# Fitting a minibinder to a DUF6894 family protein

The target was a DUF6894 family protein from Alphaproteobacteria: MPRFFMHLVDGVDRILDPEGVEMPREAVEGYALRCARDCIAGDVRRGDIDFSYRIEVRDEADRLVHRLEFKDAVTIMTAPRVRPGTASSRSG

The starting design was an 89-residue minibinder: VRRRVEKVRAVLRKLSAVERISISKEIRKFARRNGLRLADLRSSGNRRPLRELANFVREYMSPSSLEPFEDFDEEDFALFVYEFLRLRQ

The two are predicted to dock like this:
């Protein structure tokens, strides 16, 4: 089973993943999504949304296999309600 | 004392890769907020930044994810963060 290293990177620095994870190559993209989404969820619990990170996945030969920007891990839905006066009111 | 270190290291070995990356992000975020490098966190004679960071890590973990940490006191968490960083040099 191949081993992949999920490095956390921002625009300046990185925290290396010295242990890596054994998984089939086809699982890498989904696993990176789970990692990024878990990080984002932690920030949301503190009232932050912080997309300044990415995950860079490398193999044992240190070749870049996958790159996931945090902003691409989630969908932001901010469209307002189309029915003003009914969406935000609690009418008894 | 040695039991505290062994207790912390046992939990470190049980972390999933998802959890390890999430903790790494919290550490990096904390360091950026405070203008610190990882080396600065390790070399602090005053352990205050590590305790603040441990509080971030503890608050991140949901009750179900906190099961391995149920018996951790504040010093256990500070030591956990120290040991975690030591492994990521």
């Amino acid at each position: 089973m191949p081993r992949f290293f999920m490095h956390l990177v921002d625009g300046v620095d990185r925290i290396l993943d010295p242990e890596g994870v054994e998984m089939p190559r086809e699982a890498v993209e989904g696993y990176a999504l789970r990692c990024a989404r878990d990080c984002i969820a932690g920030d949301v619990r503190r009232g932050d949304i912080d997309f300044s990170y990415r995950i860079e996945v490398r193999d044992e030969a240190d070749r870049l296999v996958h790159r996931l920007e945090f902003k691409d891990a989630v969908t932001i839905m901010t469209a307002p309600r189309v029915r003003p006066g009914t969406a935000s009111s609690r009418s008894g | 004392v040695r039991r505290r270190v062994e207790k912390v290291r046992a939990v470190l070995r049980k972390l999933s890769a998802v959890e390890r990356i999430s903790i790494s992000k919290e550490i990096r975020k904390f360091a950026r907020r405070n203008g610190l490098r990882l080396a600065d966190l390790r070399s602090s004679g005053n352990r205050r930044p590590l305790r603040e960071l441990a509080n971030f890590v503890r608050e991140y973990m949901s009750p179900s994810s906190l099961e391995p940490f149920e018996d951790f006191d504040e010093e256990d968490f500070a030591l956990f963060v120290y040991e975690f960083l030591r492994l990521r040099q």

The site on the target combined a nonpolar floor, including Met6, Leu8, Ile15, Cys35 and Cys39, with a largely acidic rim. A loop carrying Asp17 and Glu19 lay at one end, with Asp10, Asp43, Asp48 and Asp50 toward the other. The binder laid its second helix across this surface.

All structures and outcomes here were computed, and none was measured. Each mutant was compared with the working design, the best one up to that point, and a change was carried forward only if it improved the prediction.

## The acidic loop and the edge of the sheet

The binder was modified by Arg20Val, in its second helix, and its predicted affinity for the target fell. The arginine had formed salt bridges with target Asp17 and Glu19 and a hydrogen bond to the backbone of Gly20. Valine, short and uncharged, made no lasting contact, which suggested that this acidic loop needed a long, positive partner.

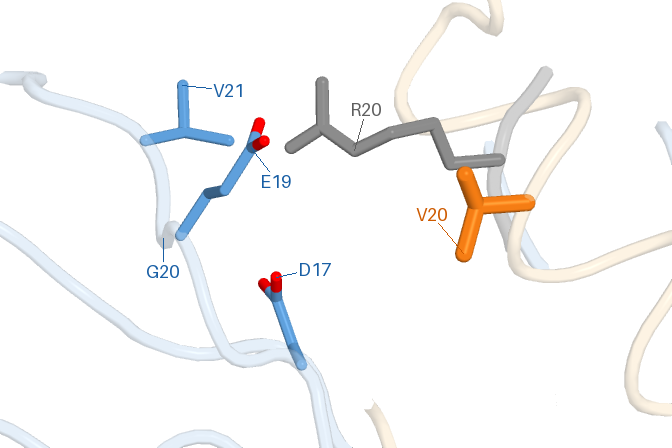
Arg20Val beside target Asp17, Glu19 and Gly20, with the old side chain in gray, the new one in orange and target residues in blue. In every panel, a dashed line is a polar contact in that particular model; the text counts only contacts that most of the models share.

Mutant Leu38Lys, modelled against the target, showed about the same affinity, so leucine stayed. From the binder's third helix it had rested on target Ile15, whereas lysine found no regular partner. That peripheral contact appeared to be dispensable.

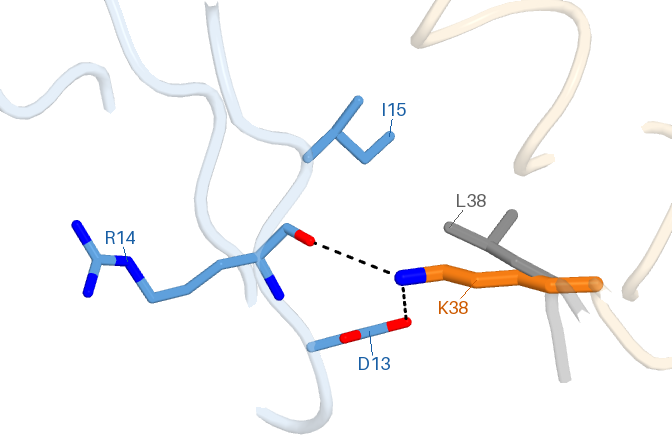
Leu38Lys near target Asp13, Arg14 and Ile15.

## The nonpolar floor and the binder's tail

In the Ile21Phe mutant, predicted binding was far weaker than in the working design. Isoleucine had reached from the second helix to target Met6 and Cys35. With phenylalanine, the binder could not be placed reliably. The rigid ring may have fitted the floor poorly, but there were no trustworthy contacts to confirm it.

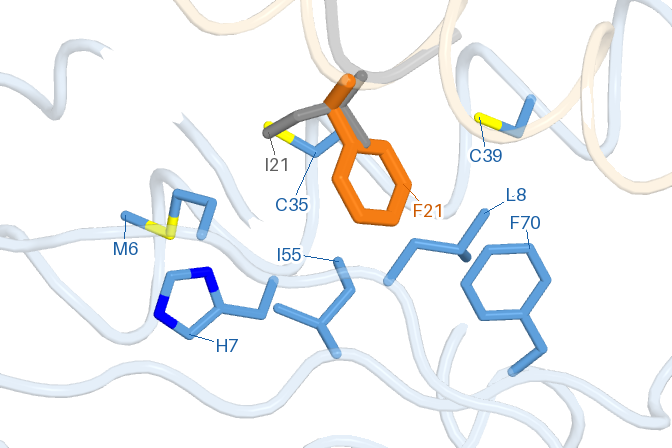
Ile21Phe among target Met6, Leu8, Cys35, Cys39 and Ile55.

With Leu87Phe, in the binder's tail, the expected affinity held roughly steady. Leucine had only grazed target Pro18, while the broader ring lay against both Leu16 and Pro18. Binder Arg88 lost its own contact with Pro18, perhaps offsetting the extra packing, and the change was not kept.

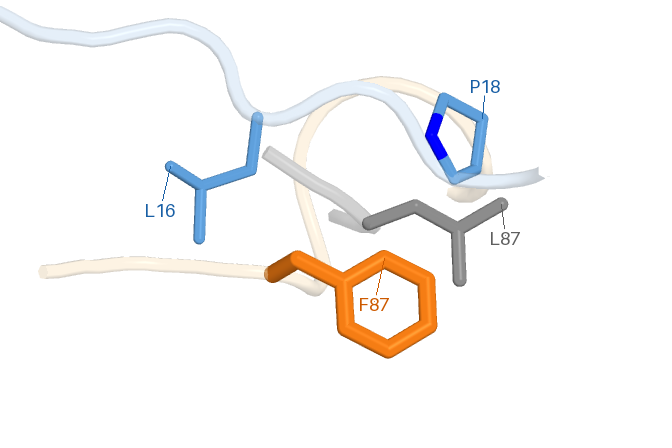
Leu87Phe beside target Leu16 and Pro18, with the old binder laid onto the new pose.

Mutant Lys25Met came out with a loss in predicted affinity. This second-helix lysine had done two jobs: its carbon chain lay against target Leu8, Cys39 and Tyr53, and its amine paired with Asp43 and hydrogen-bonded to the Cys39 backbone. Methionine kept that nonpolar packing and even reached target Phe70, so the missing charged tip was the likely cost.

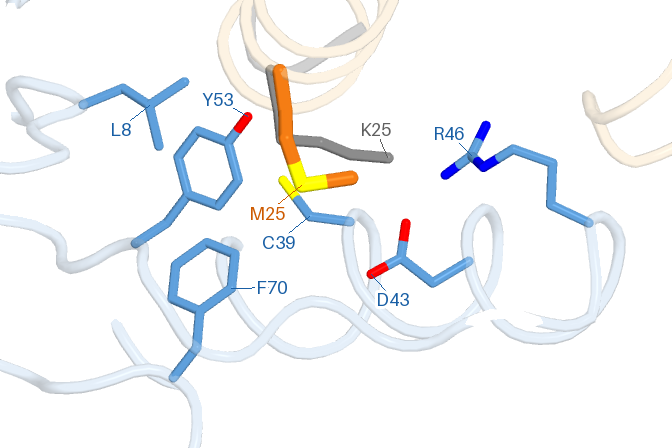
Lys25Met among target Leu8, Cys39, Asp43, Tyr53 and Phe70.

In the Ile21Trp mutant, the modelled hold on the target was weaker than in the working design. Tryptophan kept isoleucine's partners, added target Leu8, Ile15, Cys39 and Ile55, and hydrogen-bonded to the Met6 backbone. But the binder shifted, and its Ala17 and Val18 came away from target Tyr31. Bulk here seemed to unseat the helix, though the contacts did not explain why phenylalanine had fared worse.

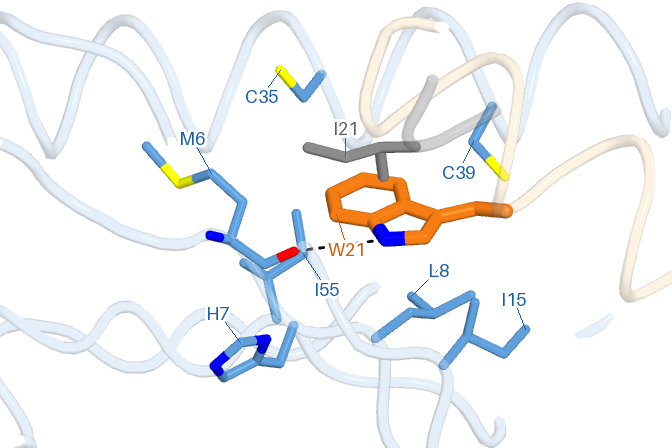
Ile21Trp among target Met6, Leu8, Ile15, Cys35 and Ile55.

The binder's last residue was changed by Arg88Lys, and predicted affinity fell sharply. Arginine had lain against target Ile15 and Pro18 and formed a salt bridge with Glu19. Lysine preserved the charge, yet no dependable binding arrangement emerged. Arginine's broad, flat tip may have mattered, although this was a large effect for so mild a substitution.

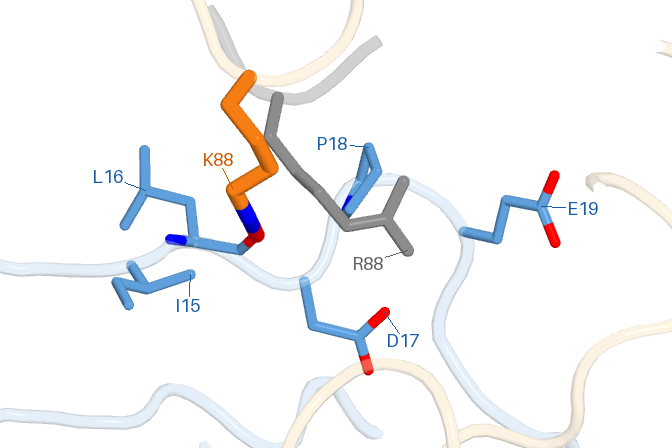
Arg88Lys alongside target Ile15, Pro18 and Glu19.

## Along the binder's second helix

Mutant Ala17Ile, assessed against the target, lost computed affinity. Alanine had sat against target Val21 and Tyr31, but isoleucine met Cys35 instead as the binder moved. Binder Arg20 also lost its hydrogen bond to target Gly20. The branched side chain was probably too large for the original seat.

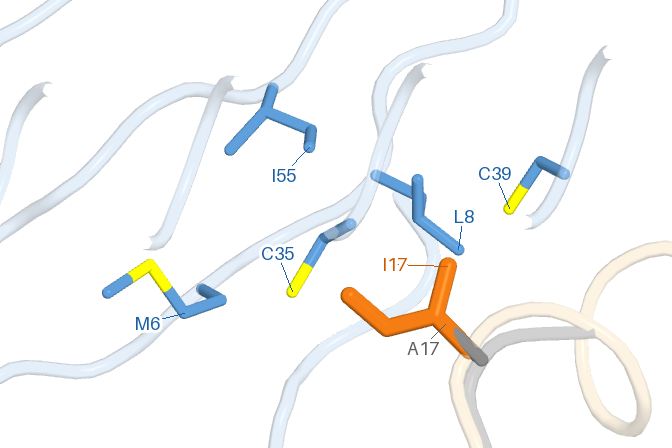
Ala17Ile near target Met6, Cys35 and Cys39, with the old binder laid onto the new pose.

In the Arg20Glu mutant, binding was predicted to be far weaker than in the working design. A negative charge replaced the arginine that had paired with target Asp17 and Glu19, and the binder's placement became uncertain. Repulsion would explain why reversing the charge cost more than removing it with valine.

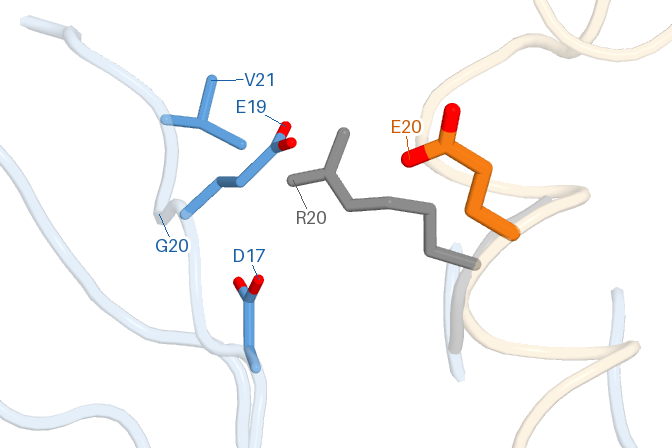
Arg20Glu beside target Asp17, Glu19 and Gly20.

The binder was modified by Val18Ala, and its predicted affinity rose. Valine had touched Tyr31, Cys35 and Asp38 on the target's helix, and alanine kept only Cys35 and Asp38. Elsewhere, binder Ile21 reached target Ile55, binder Arg13 met target Glu19, and binder Phe84 met target Pro18. The smaller side chain plausibly let the helix settle better, despite a lost salt bridge between binder Glu26 and target Arg46. This mutant became the working design.

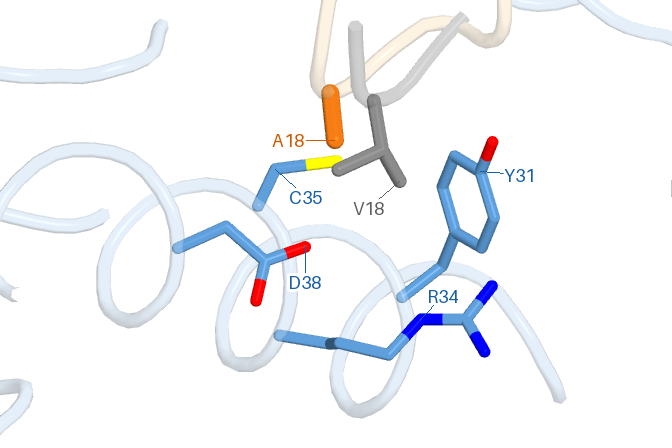
Val18Ala facing target Tyr31, Arg34, Cys35 and Asp38.

Mutant Ile27Gln, built on that design, showed a loss in modelled affinity. Isoleucine had leaned on target Ile15, while glutamine held no consistent contact. A polar amide was probably a poor substitute beside this nonpolar strand residue.

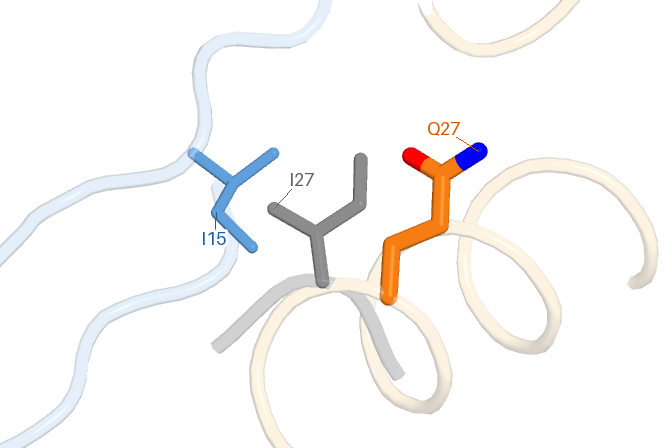
Ile27Gln next to target Ile15.

In the Ala17Lys mutant, expected binding was far weaker than in the working design. Lysine kept alanine's contact with target Tyr31 and added salt bridges to Asp17 and Glu19. However, the binder shifted, and its Ala18 left target Cys35 and Asp38. As with isoleucine, a larger residue seemed to displace the helix, and complementary charge did not make up for it.

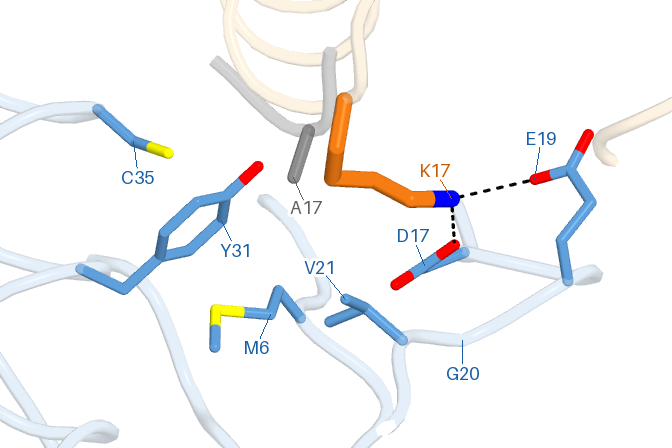
Ala17Lys among target Asp17, Glu19, Gly20 and Tyr31.

## The target's strands and the charged rim

With Arg28Gln, farther along the second helix, the binder's predicted affinity dropped. Arginine had stretched across target Asp10, Asp13 and Tyr53, forming a salt bridge with Asp10. The shorter glutamine touched only target Ile15. Lost charge, lost surface coverage or both could have been responsible.

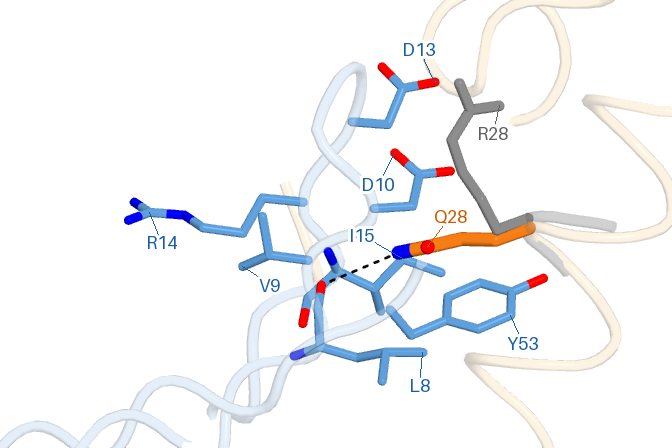
Arg28Gln near target Asp10, Asp13, Ile15 and Tyr53.

Mutant Ser22Asp, modelled against the target, showed a large loss in affinity. In the working design, this second-helix serine had just brushed target Cys39. Aspartate gained a salt bridge with target Arg46 but also sat close to the negative Asp43. That repulsion may have outweighed the new pairing, and binder Ser24 and Ile27 also lost their respective contacts with target Leu8 and Ile15.

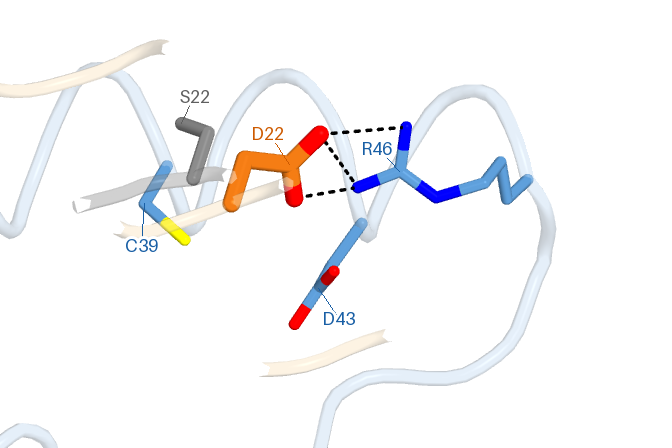
Ser22Asp beside target Cys39, Asp43 and Arg46.

In the Glu59Gly mutant, computed binding was weaker than in the working design. The glutamate, in the binder's fourth helix, had no persistent target contact, and glycine only skimmed target Arg46. Contacts at this position therefore explained little. Glycine tends to loosen helices, so the effect may have been indirect.

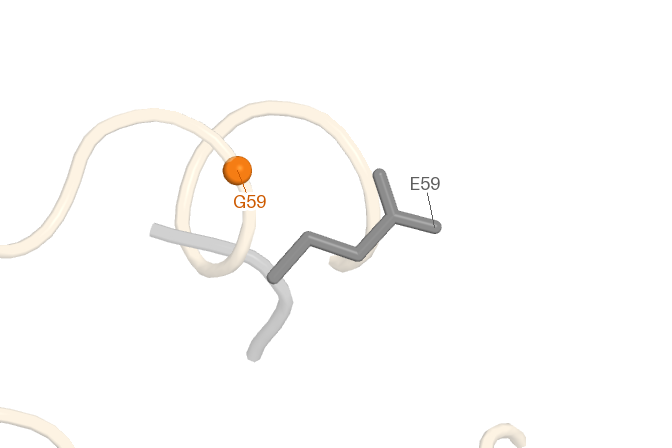
Glu59Gly, with no target residue close enough to be drawn.

The binder was modified by Arg28Phe, and its predicted affinity rose sharply. The ring gave up the salt bridge to target Asp10 but still lay against Asp10, Asp13 and Tyr53, and it also covered Leu8, Val9, Arg14 and Ile15. Taken with the glutamine result, this suggested that broad packing over the strands mattered more here than charge. The change joined Val18Ala in the working design.

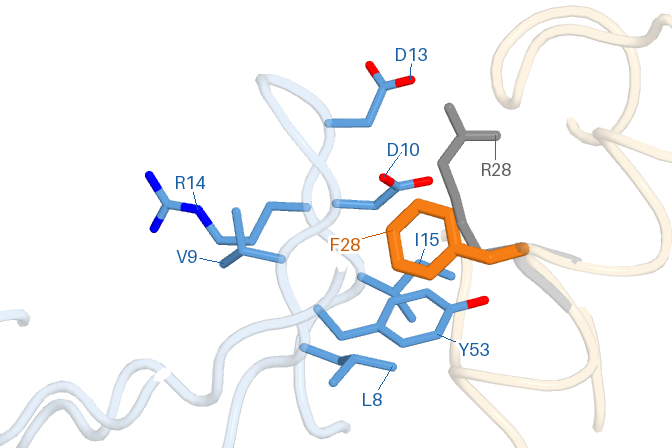
Arg28Phe among target Leu8, Val9, Asp10, Asp13, Arg14, Ile15 and Tyr53.

## Around target Leu8 and Ile15

Mutant Ser24Tyr came out with a large loss in predicted affinity. Serine, midway along the second helix, had fitted against target Leu8 and Ile15. Tyrosine kept both and added a hydrogen bond to target Asp17, but binder Ala18 lost target Cys35 and binder Arg20 lost target Pro18. The ring may have crowded its neighbors out of position.

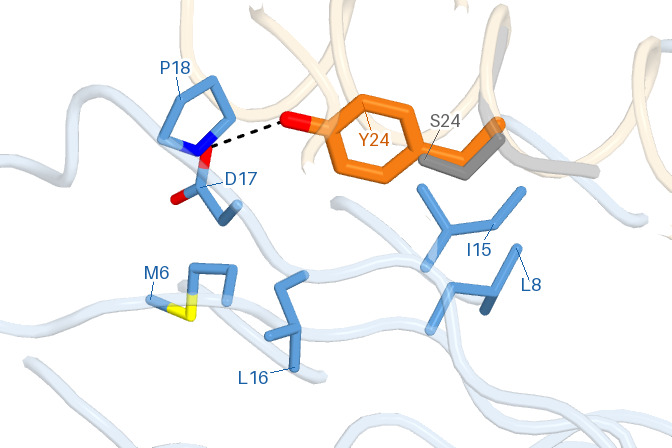
Ser24Tyr beside target Leu8, Ile15 and Asp17.

In the Arg88Lys mutant, now made alongside Val18Ala+Arg28Phe, modelled binding was far weaker than in the working design. Here arginine had only grazed target Leu16, whereas lysine formed a salt bridge with Asp13. Binder Leu12 and Phe84 both lost contact with target Pro18. The new pairing might have drawn the tail out of place, but why lysine fared so badly in both settings remained unclear.

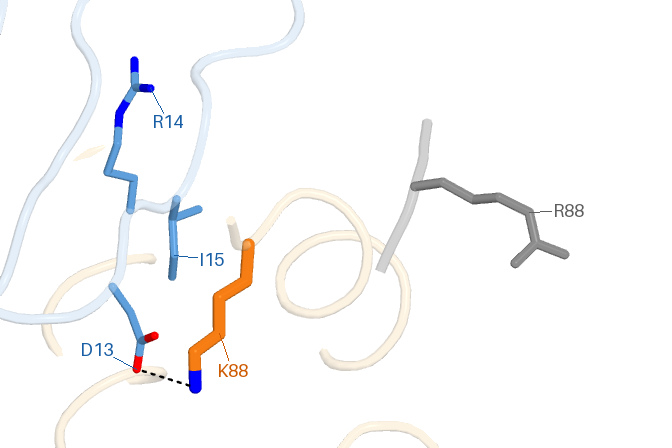
Arg88Lys near target Asp13, Arg14 and Ile15, with the old binder laid onto the new pose.

With Ser24Ala, the binder's expected affinity fell steeply. Alanine touched target Leu8 and Ile15 just as serine had, and the only contact lost was between binder Phe28 and target Val9. That hardly accounted for the size of the drop. Since both a larger and a smaller residue did badly, the position may have needed serine's combination of compactness and a hydroxyl.

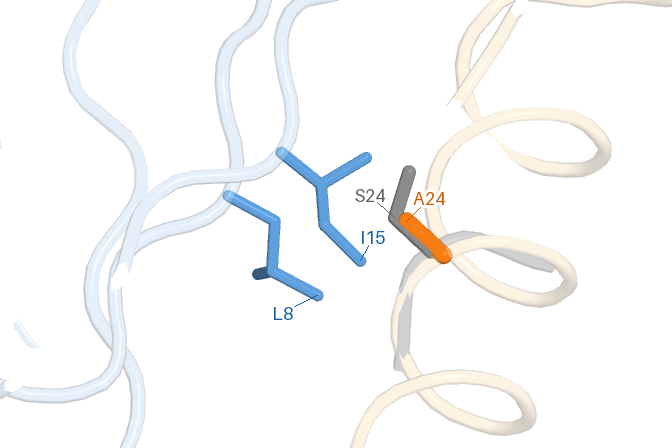
Ser24Ala against target Leu8 and Ile15.

## What this target wants from a binder

The best design overall was Val18Ala+Arg28Phe, with a confidently modelled interface and far better predicted binding than the start: VRRRVEKVRAVLRKLSAAERISISKEIFKFARRNGLRLADLRSSGNRRPLRELANFVREYMSPSSLEPFEDFDEEDFALFVYEFLRLRQ

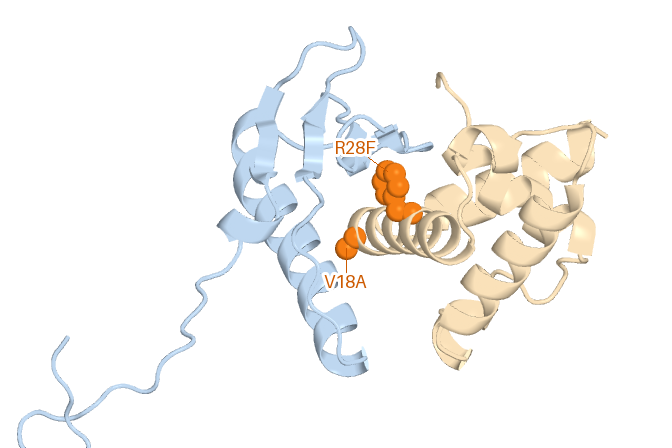
The final complex, with the target in pale blue, the binder in pale orange and the side chains changed by Val18Ala+Arg28Phe as orange spheres.

The predictions favored a helix seated closely on the nonpolar floor, with side chains sized to their places. On the binder, that meant alanines at 17 and 18 against the target's helix, isoleucine at 21, serine at 24, a nonpolar residue at 27 and an aromatic ring at 28 to cover the strands.

At the acidic rim, they favored long, positive side chains: binder Arg20 for the loop around target Asp17, and binder Lys25 for target Asp43. Binder Lys29 and Arg32 also formed salt bridges, though neither was varied. Away from the main helix, binder Arg88 and Glu59 were better retained, while positions 38 and 87 each tolerated the one substitution tried.

The predictions argued against extra bulk at binder positions 17, 21 and 24, acids at 20 and 22, and removing the hydroxyl at 24 or the charge at 25. Several mutants gained contacts locally while losing predicted affinity, so a new contact was best judged by what happened to the rest of the interface.